User: The target is the SCP2 domain-containing protein from Hadesarchaea archaeon.

Target sequence: MPGVESELFLAGMRSFVNVLLSNVEADPQFQEKTRGKDFSLCNVIRVPPSFREKGIEDAYLRLRLSEGKVEAEVATSLPQADVVLEGDWETWKRVISGQEELSNAVVEGKIQVTQGAEKMDFEIISLVANAMMRSTVPLDVFKLIEPS

Starting nanobody sequence: QVQLVESGGGLVQAGGSLRLSCAASGRAFDFLSFGWFRQAPGKEREIVGAIESKPDRTYYADSVRGRVTISRDYAQNTVYLQMNSLKPEDTAVYYCAAKGFGPIDLDNFEKYAFYWGQGTQVTVSS

Co-folded model of the target and the binder:
């Protein structure tokens, strides 16, 4: 059974994903560049051992573009996606807060393309990354979980 | 880690042409945008142009527009700068630089470039 920390983590992830979805839907460049495309991206957030000790598991954030609609979800296991980007919690925090560019984290191997490298759509992924940075994530909610 | 190595520099007559190459080591080539820079003696380094990854959109500084072409070869992990109608004012050390994929802003490319080559000398004689 998930504990309080696991529920807080998932609630924080879902809050982030909802804001992200709102930001991409409001972005005219995103609408322009995605017209007529089907694409799905899953970001895998590997949690540190200290999170696992609290019953928290890896998070799977999927964004799916299909038939002119954008959907986003938090999953508890790897969903089907065209491209999978995987990295640890600390790296994703730096990317989301704008302290590190997603593309540079990928180049340096801090975020790994574990599936679908040949299917990468750099324009869409860059637009999603920019939307993540604008998704003023209350990273402070996760401080309730992190070790002091 | 990405290493960039420029080649193809040398002495060329005014009005001539020269192609510079930038070979990138490692497996990250497809994830990189590239810029070409030059620095003439006593002057600040300036961008010549840049190229994105997939699609290979190109961007050029006004000072060279119409005389240079940037291209890339994914099979050889190499970026090229083709320069035509060379002038003595084009004499400089030419540098290849790289950053991660994404939209290119020429005015800020240098600030965000992570990787730099050591440069190759181009000398244009009259």
């Amino acid at each position: 059974m998930p504990g309080v920390e696991s529920e807080l983590f998932l609630a924080g992830m879902r809050s982030f994903v909802n804001v992200l979805l709102s930001n991409v839907e409001a972005d005219p460049q995103f609408q322009e560049k995605t017209r007529g495309k089907d694409f799905s991206l899953c970001n895998v957030i590997r949690v540190p051992p200290s999170f696992r000790e609290k019953g928290i598991e890896d998070a799977y954030l999927r964004l799916r573009l299909s038939e002119g609609k954008v959907e986003a979800e938090v999953a508890t296991s790897l969903p089907q996606a065209d491209v999978v980007l995987e990295g640890d919690w600390e790296t994703w925090k730096r990317v989301i807060s704008g302290q590190e560019e997603l593309s540079n984290a990928v180049v340096e191997g801090k975020i790994q393309v574990t599936q679908g490298a040949e299917k990468m759509d750099f324009e869409i992924i860059s637009l999603v990354a920019n939307a993540m940075m604008r998704s003023t994530v209350p990273l402070d909610v996760f401080k309730l979980i992190e070790p002091s | 880690q990405v290493q960039l190595v420029e080649s193809g520099g040398g002495l060329v007559q005014a009005g001539g042409s020269l192609r510079l190459s930038c070979a990138a080591s490692g497996r990250a080539f497809d994830f990189l945008s590239f810029g070409w820079f030059r620095q003439a003696p006593g002057k600040e380094r300036e961008i010549v142009g840049a190229i994105e990854s997939k699609p290979d959109r190109t961007y050029y500084a006004d000072s060279v527009r119409g005389r240079v072409t940037i291209s890339r070869d994914y099979a050889q992990n190499t970026v090229y700068l083709q320069m035509n109608s060379l002038k003595p004012e084009d004499t400089a050390v030419y540098y290849c630089a790289a950053k991660g994929f994404g939209p290119i802003d020429l005015d800020n490319f240098e600030k965000y470039a992570f990787y730099w080559g050591q440069g190759t000398q181009v000398t244009v004689s009259s």

Reply: All structures and binding outcomes here are computed predictions, not measurements.

User: What does D30R+G100P do in the first trial?

Reply: Predicted affinity falls, so the starting design remains the parent. Arg30 in CDR1 reaches the target's Ala117. In CDR3, Pro100 trades glycine's backbone hydrogen bond to target Asn104 for packing against Ser103, Asn104 and Val107, while binder Phe114 loses its contact with Asn104. Those losses may outweigh the new packing.

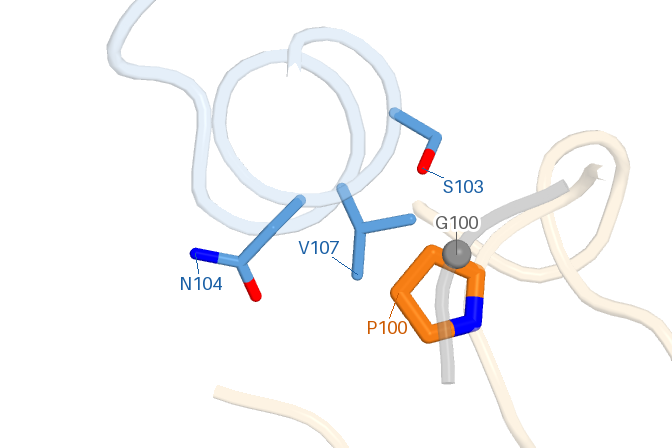
G100P beside target Ser103, Asn104 and Val107, with the old residue gray, the new one orange and the target's residues blue. Only one of the repeated predictions is pictured each time, with dashes for its possible hydrogen bonds; the text follows the consensus of the predictions, so the two can differ.

User: What about F31L+S53T+G100P?

Reply: It is far inferior by the score. Leu31 keeps the target's Val106 and Phe122 but exchanges Val113 for Val107, and Thr53 in CDR2 meets Phe122 as serine does. Pro100 repeats its trade, and binder Ala28 and Phe114 lose their packing. Leucine may fill this hydrophobic patch less well than a ring.

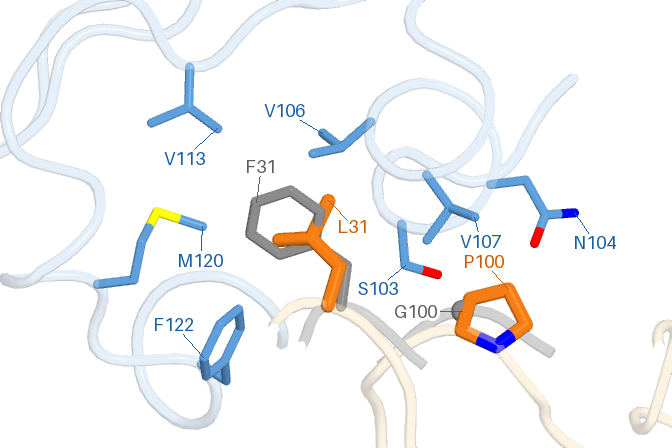
F31L and G100P with target Ser103, Asn104, Val106, Val107, Val113 and Phe122.

User: How does S53K+K54R+K99H fare?

Reply: Predicted affinity falls sharply, and no reliable pose emerges. In the parent, Ser53 and Lys54 rest against target Phe122, while Lys99 grazes target Asn104. A long, charged residue at 53 may suit that aromatic neighbor poorly.

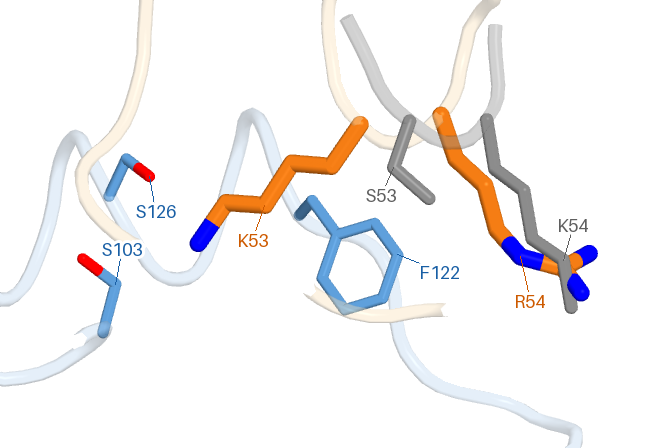
S53K and K54R overlaid on the parent's pose, near target Ser103, Phe122 and Ser126.

User: And L32N+S53V?

Reply: This variant is much inferior by the score and cannot be placed with confidence. The parent's Leu32 lies against target Val107, a hydrophobic contact that polar asparagine would plausibly weaken. Valine also adds a branch beside target Phe122, so either substitution could be responsible.

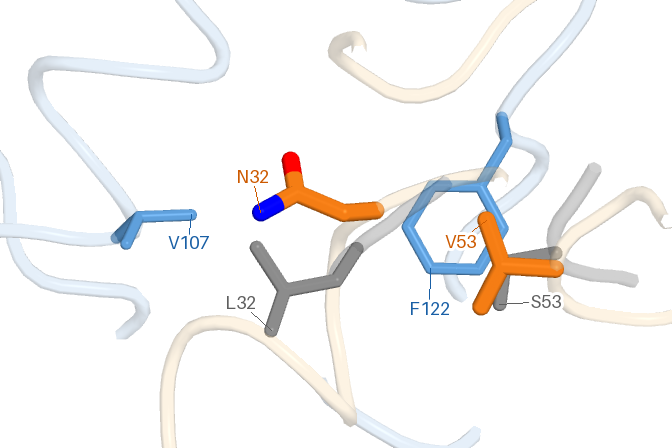
L32N and S53V with target Val107 and Phe122.

User: What happens with L32F+G100V?

Reply: There is a large fall in predicted affinity, with the pose left uncertain. Both substitutions add bulk, where binder Leu32 meets target Val107 and where binder Gly100 bonds to target Asn104. Crowding is a possible cause.

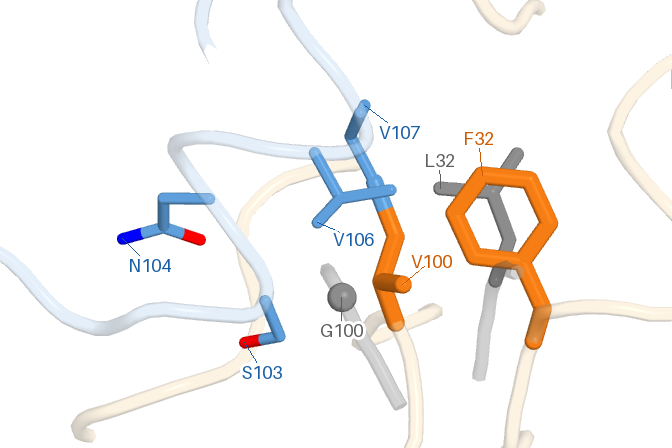
L32F and G100V near target Ser103, Asn104, Val106 and Val107.

User: What does D30R+F114K give?

Reply: Predicted affinity rises, and this becomes the parent. Lys114 in CDR3 preserves phenylalanine's packing against target Asn104 and adds a salt bridge to Glu108. Binder Arg30 only skims the surface, while Phe31 picks up target Met120. Lysine's hydrocarbon stem and positive tip seem well suited here, though the trial does not separate the two substitutions.

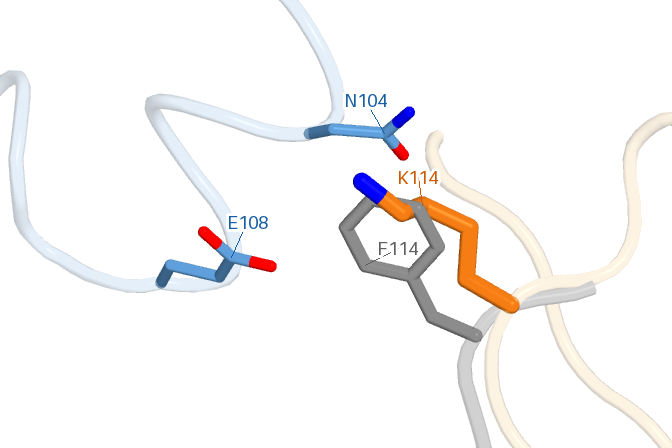
F114K with target Asn104 and Glu108.

User: How about L32Y+G100L?

Reply: By the score it is far inferior to the new parent. No dependable pose shows why, but larger side chains again replace binder Leu32 and Gly100, suggesting limited room around target Val107 and Asn104.

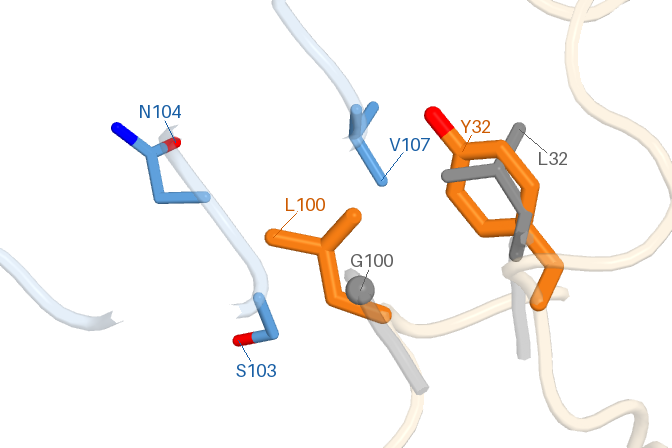
L32Y and G100L beside target Ser103, Asn104 and Val107.

User: And F31Y+R57K+F101M?

Reply: Predicted affinity falls steeply, leaving no trustworthy pose. The parent's Phe31 and Phe101 both cover target Val106, Met120 and Phe122, and its Arg57 forms a salt bridge with target Glu123. Flexible methionine may replace a ring poorly, or the shorter lysine may weaken that bridge, but no substitution can be singled out.

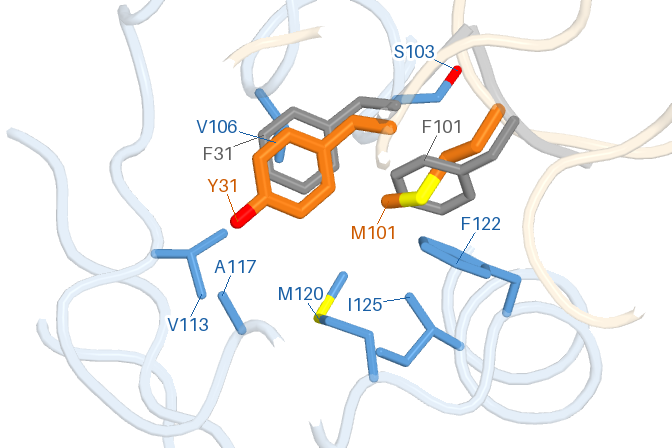
F31Y and F101M among target Ser103, Val106, Val113, Met120, Phe122 and Ile125.

User: What comes of G100P+F101W?

Reply: The pair is superior by the score and is carried forward. Trp101 keeps the backbone hydrogen bond to target Ser103 and most of phenylalanine's packing, exchanging Ile125 for Leu102. It also bonds to target Ser126, plausibly through the indole NH that phenylalanine lacks. Pro100 lies against target Ser103, Asn104 and Val107. Binder Lys54 gains a hydrogen bond to the target's Glu118 backbone, and binder Lys114 gains one to target Asn104. Proline also appears in two inferior variants, so its value may depend on the accompanying residues.

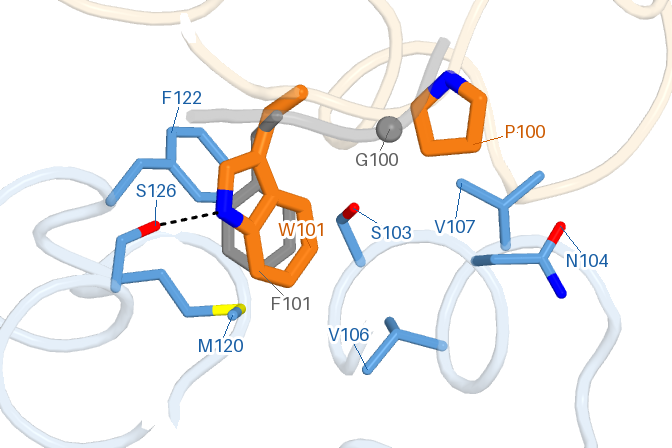
G100P and F101W with target Ser103, Asn104, Val107, Met120, Phe122 and Ser126.

User: What about R30L+S53R+Y115I?

Reply: Predicted affinity falls a long way. The parent's Tyr115 touches target Val107 and hydrogen-bonds to Glu108, whereas Ile115 makes no lasting contact. Leu30 gives up arginine's packing on target Ala117. Arg53 leans on target Phe122, but neighboring binder Lys54 loses its hydrogen bond. Several losses around the rim probably add up.

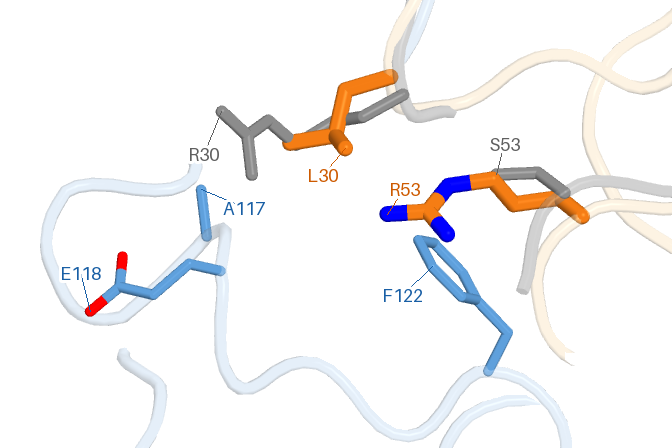
R30L and S53R near target Ala117, Glu118 and Phe122.

User: How does A28I+P100V compare?

Reply: It is greatly inferior by the score. Ile28 meets target Val107 as alanine does, and Val100 keeps target Ser103 and Val107 but loses Asn104. Binder Leu32 and Tyr115 both come away from Val107, suggesting that the branched replacements displace their neighbors.

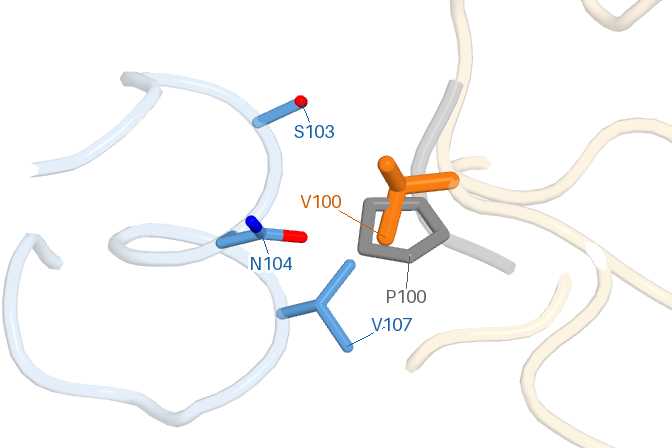
P100V with target Ser103, Asn104 and Val107.

User: And F31Y+S33D+S53A?

Reply: Predicted affinity rises, making this the parent. Tyr31 retains phenylalanine's contacts with target Val106, Val113, Met120 and Phe122. Ala53 settles against target Phe122, which the outgoing parent's serine only brushes, and Asp33, like Ser33, has no stable target contact. A small nonpolar group against the ring may help, but the contacts change too little to assign credit.

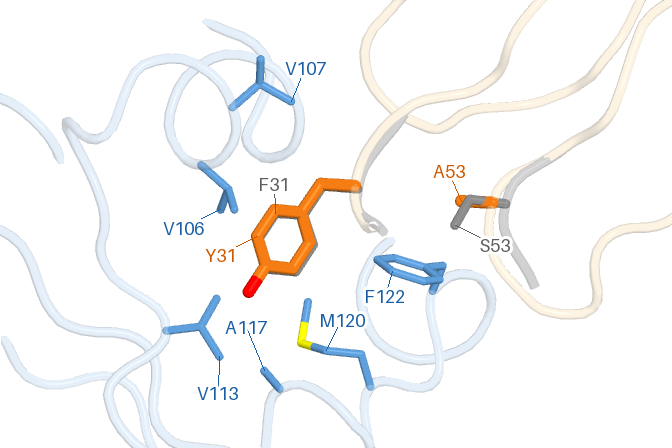
F31Y and S53A beside target Val106, Val113, Met120 and Phe122.

User: What does Y31N+K114N+Y115D do?

Reply: The result is far inferior by the score. Small, polar Asn31 hardly reaches the hydrophobic patch. Asn114 loses lysine's hydrogen bond to target Asn104 and salt bridge to Glu108. Asp115 abandons target Val107 and may be repelled by Glu108, while binder Arg30 slips off target Ala117.

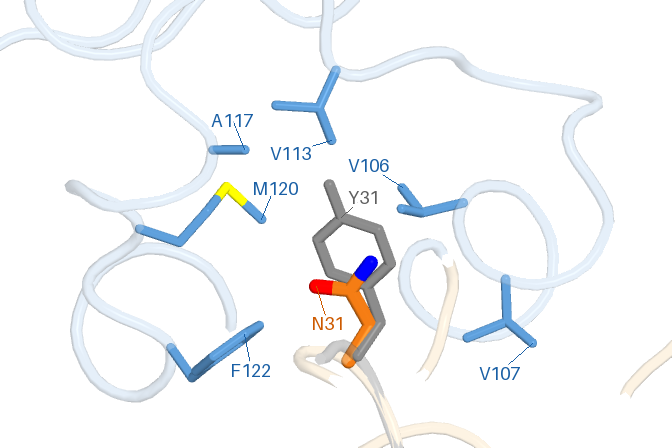
Y31N with target Val106, Val107, Val113, Ala117, Met120 and Phe122.

User: What happens with Y31F+W101F?

Reply: Predicted affinity falls. Phe31 touches the same residues as tyrosine, but Phe101 loses tryptophan's packing on target Leu102 and Met120 and its bond to Ser126. Binder Lys114 also loses its salt bridge. The contacts point toward position 101, although the substitutions are tested together.

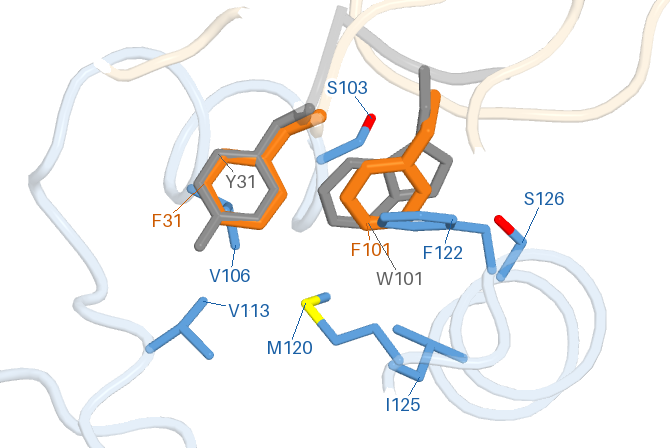
Y31F and W101F with target Ser103, Val106, Met120, Phe122, Ile125 and Ser126.

User: And Y31F+P100G+W101F?

Reply: Here predicted affinity falls far below the parent's. Gly100 recovers its backbone bond to target Asn104 but gives up proline's packing, and Phe101 lacks target Leu102, Val106 and Ser126. Hydrogen bonds gained by binder Lys54 and Tyr115 evidently do not compensate. Only P100G distinguishes this from the preceding trial, so proline appears useful in this background, perhaps through packing or by stiffening the loop.

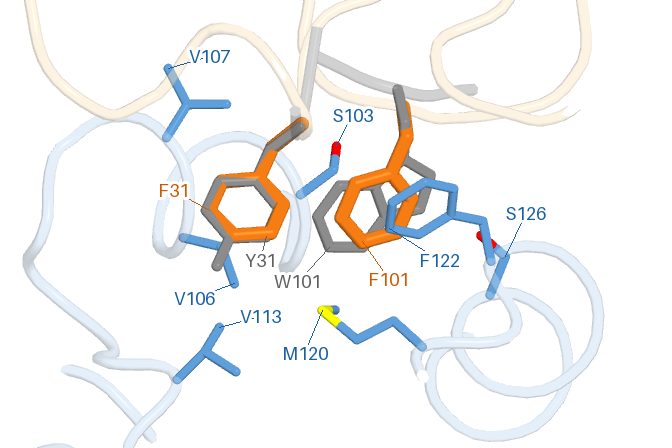
Y31F and W101F near target Ser103, Val106, Val107, Val113, Phe122 and Ser126.

User: How does Y31V+A53M+P100S fare?

Reply: It is much inferior by the score, with no convincing placement on the target. Valine removes the ring covering the hydrophobic patch, methionine adds bulk beside target Phe122, and serine puts a polar group near target Val107. Any of these could contribute.

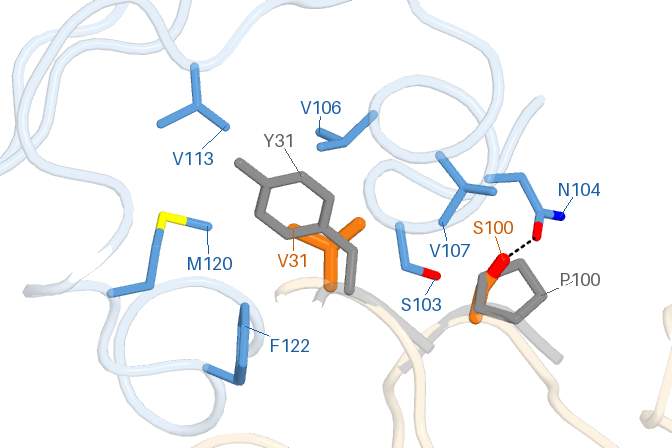
Y31V and P100S with target Ser103, Asn104, Val106, Val107, Met120 and Phe122.

User: Which design is best overall?

Reply: The design carrying D30R+F31Y+S33D+S53A+G100P+F101W+F114K is far superior to the start by the score, and its interface is predicted with confidence.

Final sequence: QVQLVESGGGLVQAGGSLRLSCAASGRAFRYLDFGWFRQAPGKEREIVGAIEAKPDRTYYADSVRGRVTISRDYAQNTVYLQMNSLKPEDTAVYYCAAKPWGPIDLDNFEKYAKYWGQGTQVTVSS

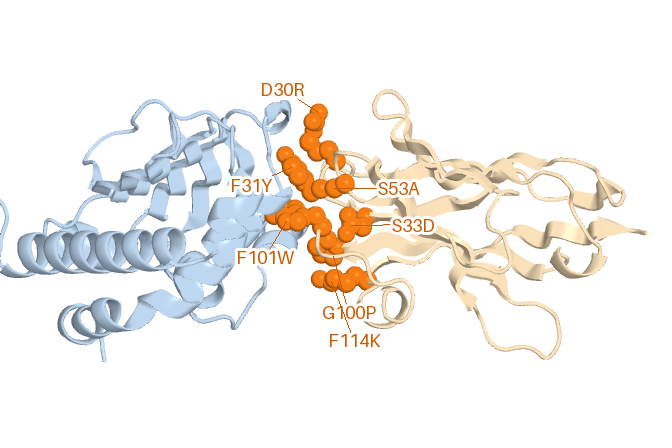
The final complex, with the target pale blue, the binder pale orange and side chains that differ from the start as orange spheres.

User: What does this target want from a binder?

Reply: The predictions favor aromatic residues at binder positions 31 and 101, covering the target's Val106, Met120 and Phe122. Tyrosine and phenylalanine make the same contacts at 31, while tryptophan at 101 adds a hydrogen bond to target Ser126. Binder Ala28, Leu32, Pro100 and Tyr115 surround target Val107, with proline favored in the later background. At the edges, the predictions favor a small residue at 53 against target Phe122, Lys54 reaching the target's Glu118 backbone, and a positive side chain at 114 facing target Glu108.

They disfavor variants that remove the rings at 31, 101 or 115, replace Leu32 with polar or aromatic residues, or put long side chains at 53 or branched ones at 100. Because the substitutions come in groups, most of these preferences remain inferences.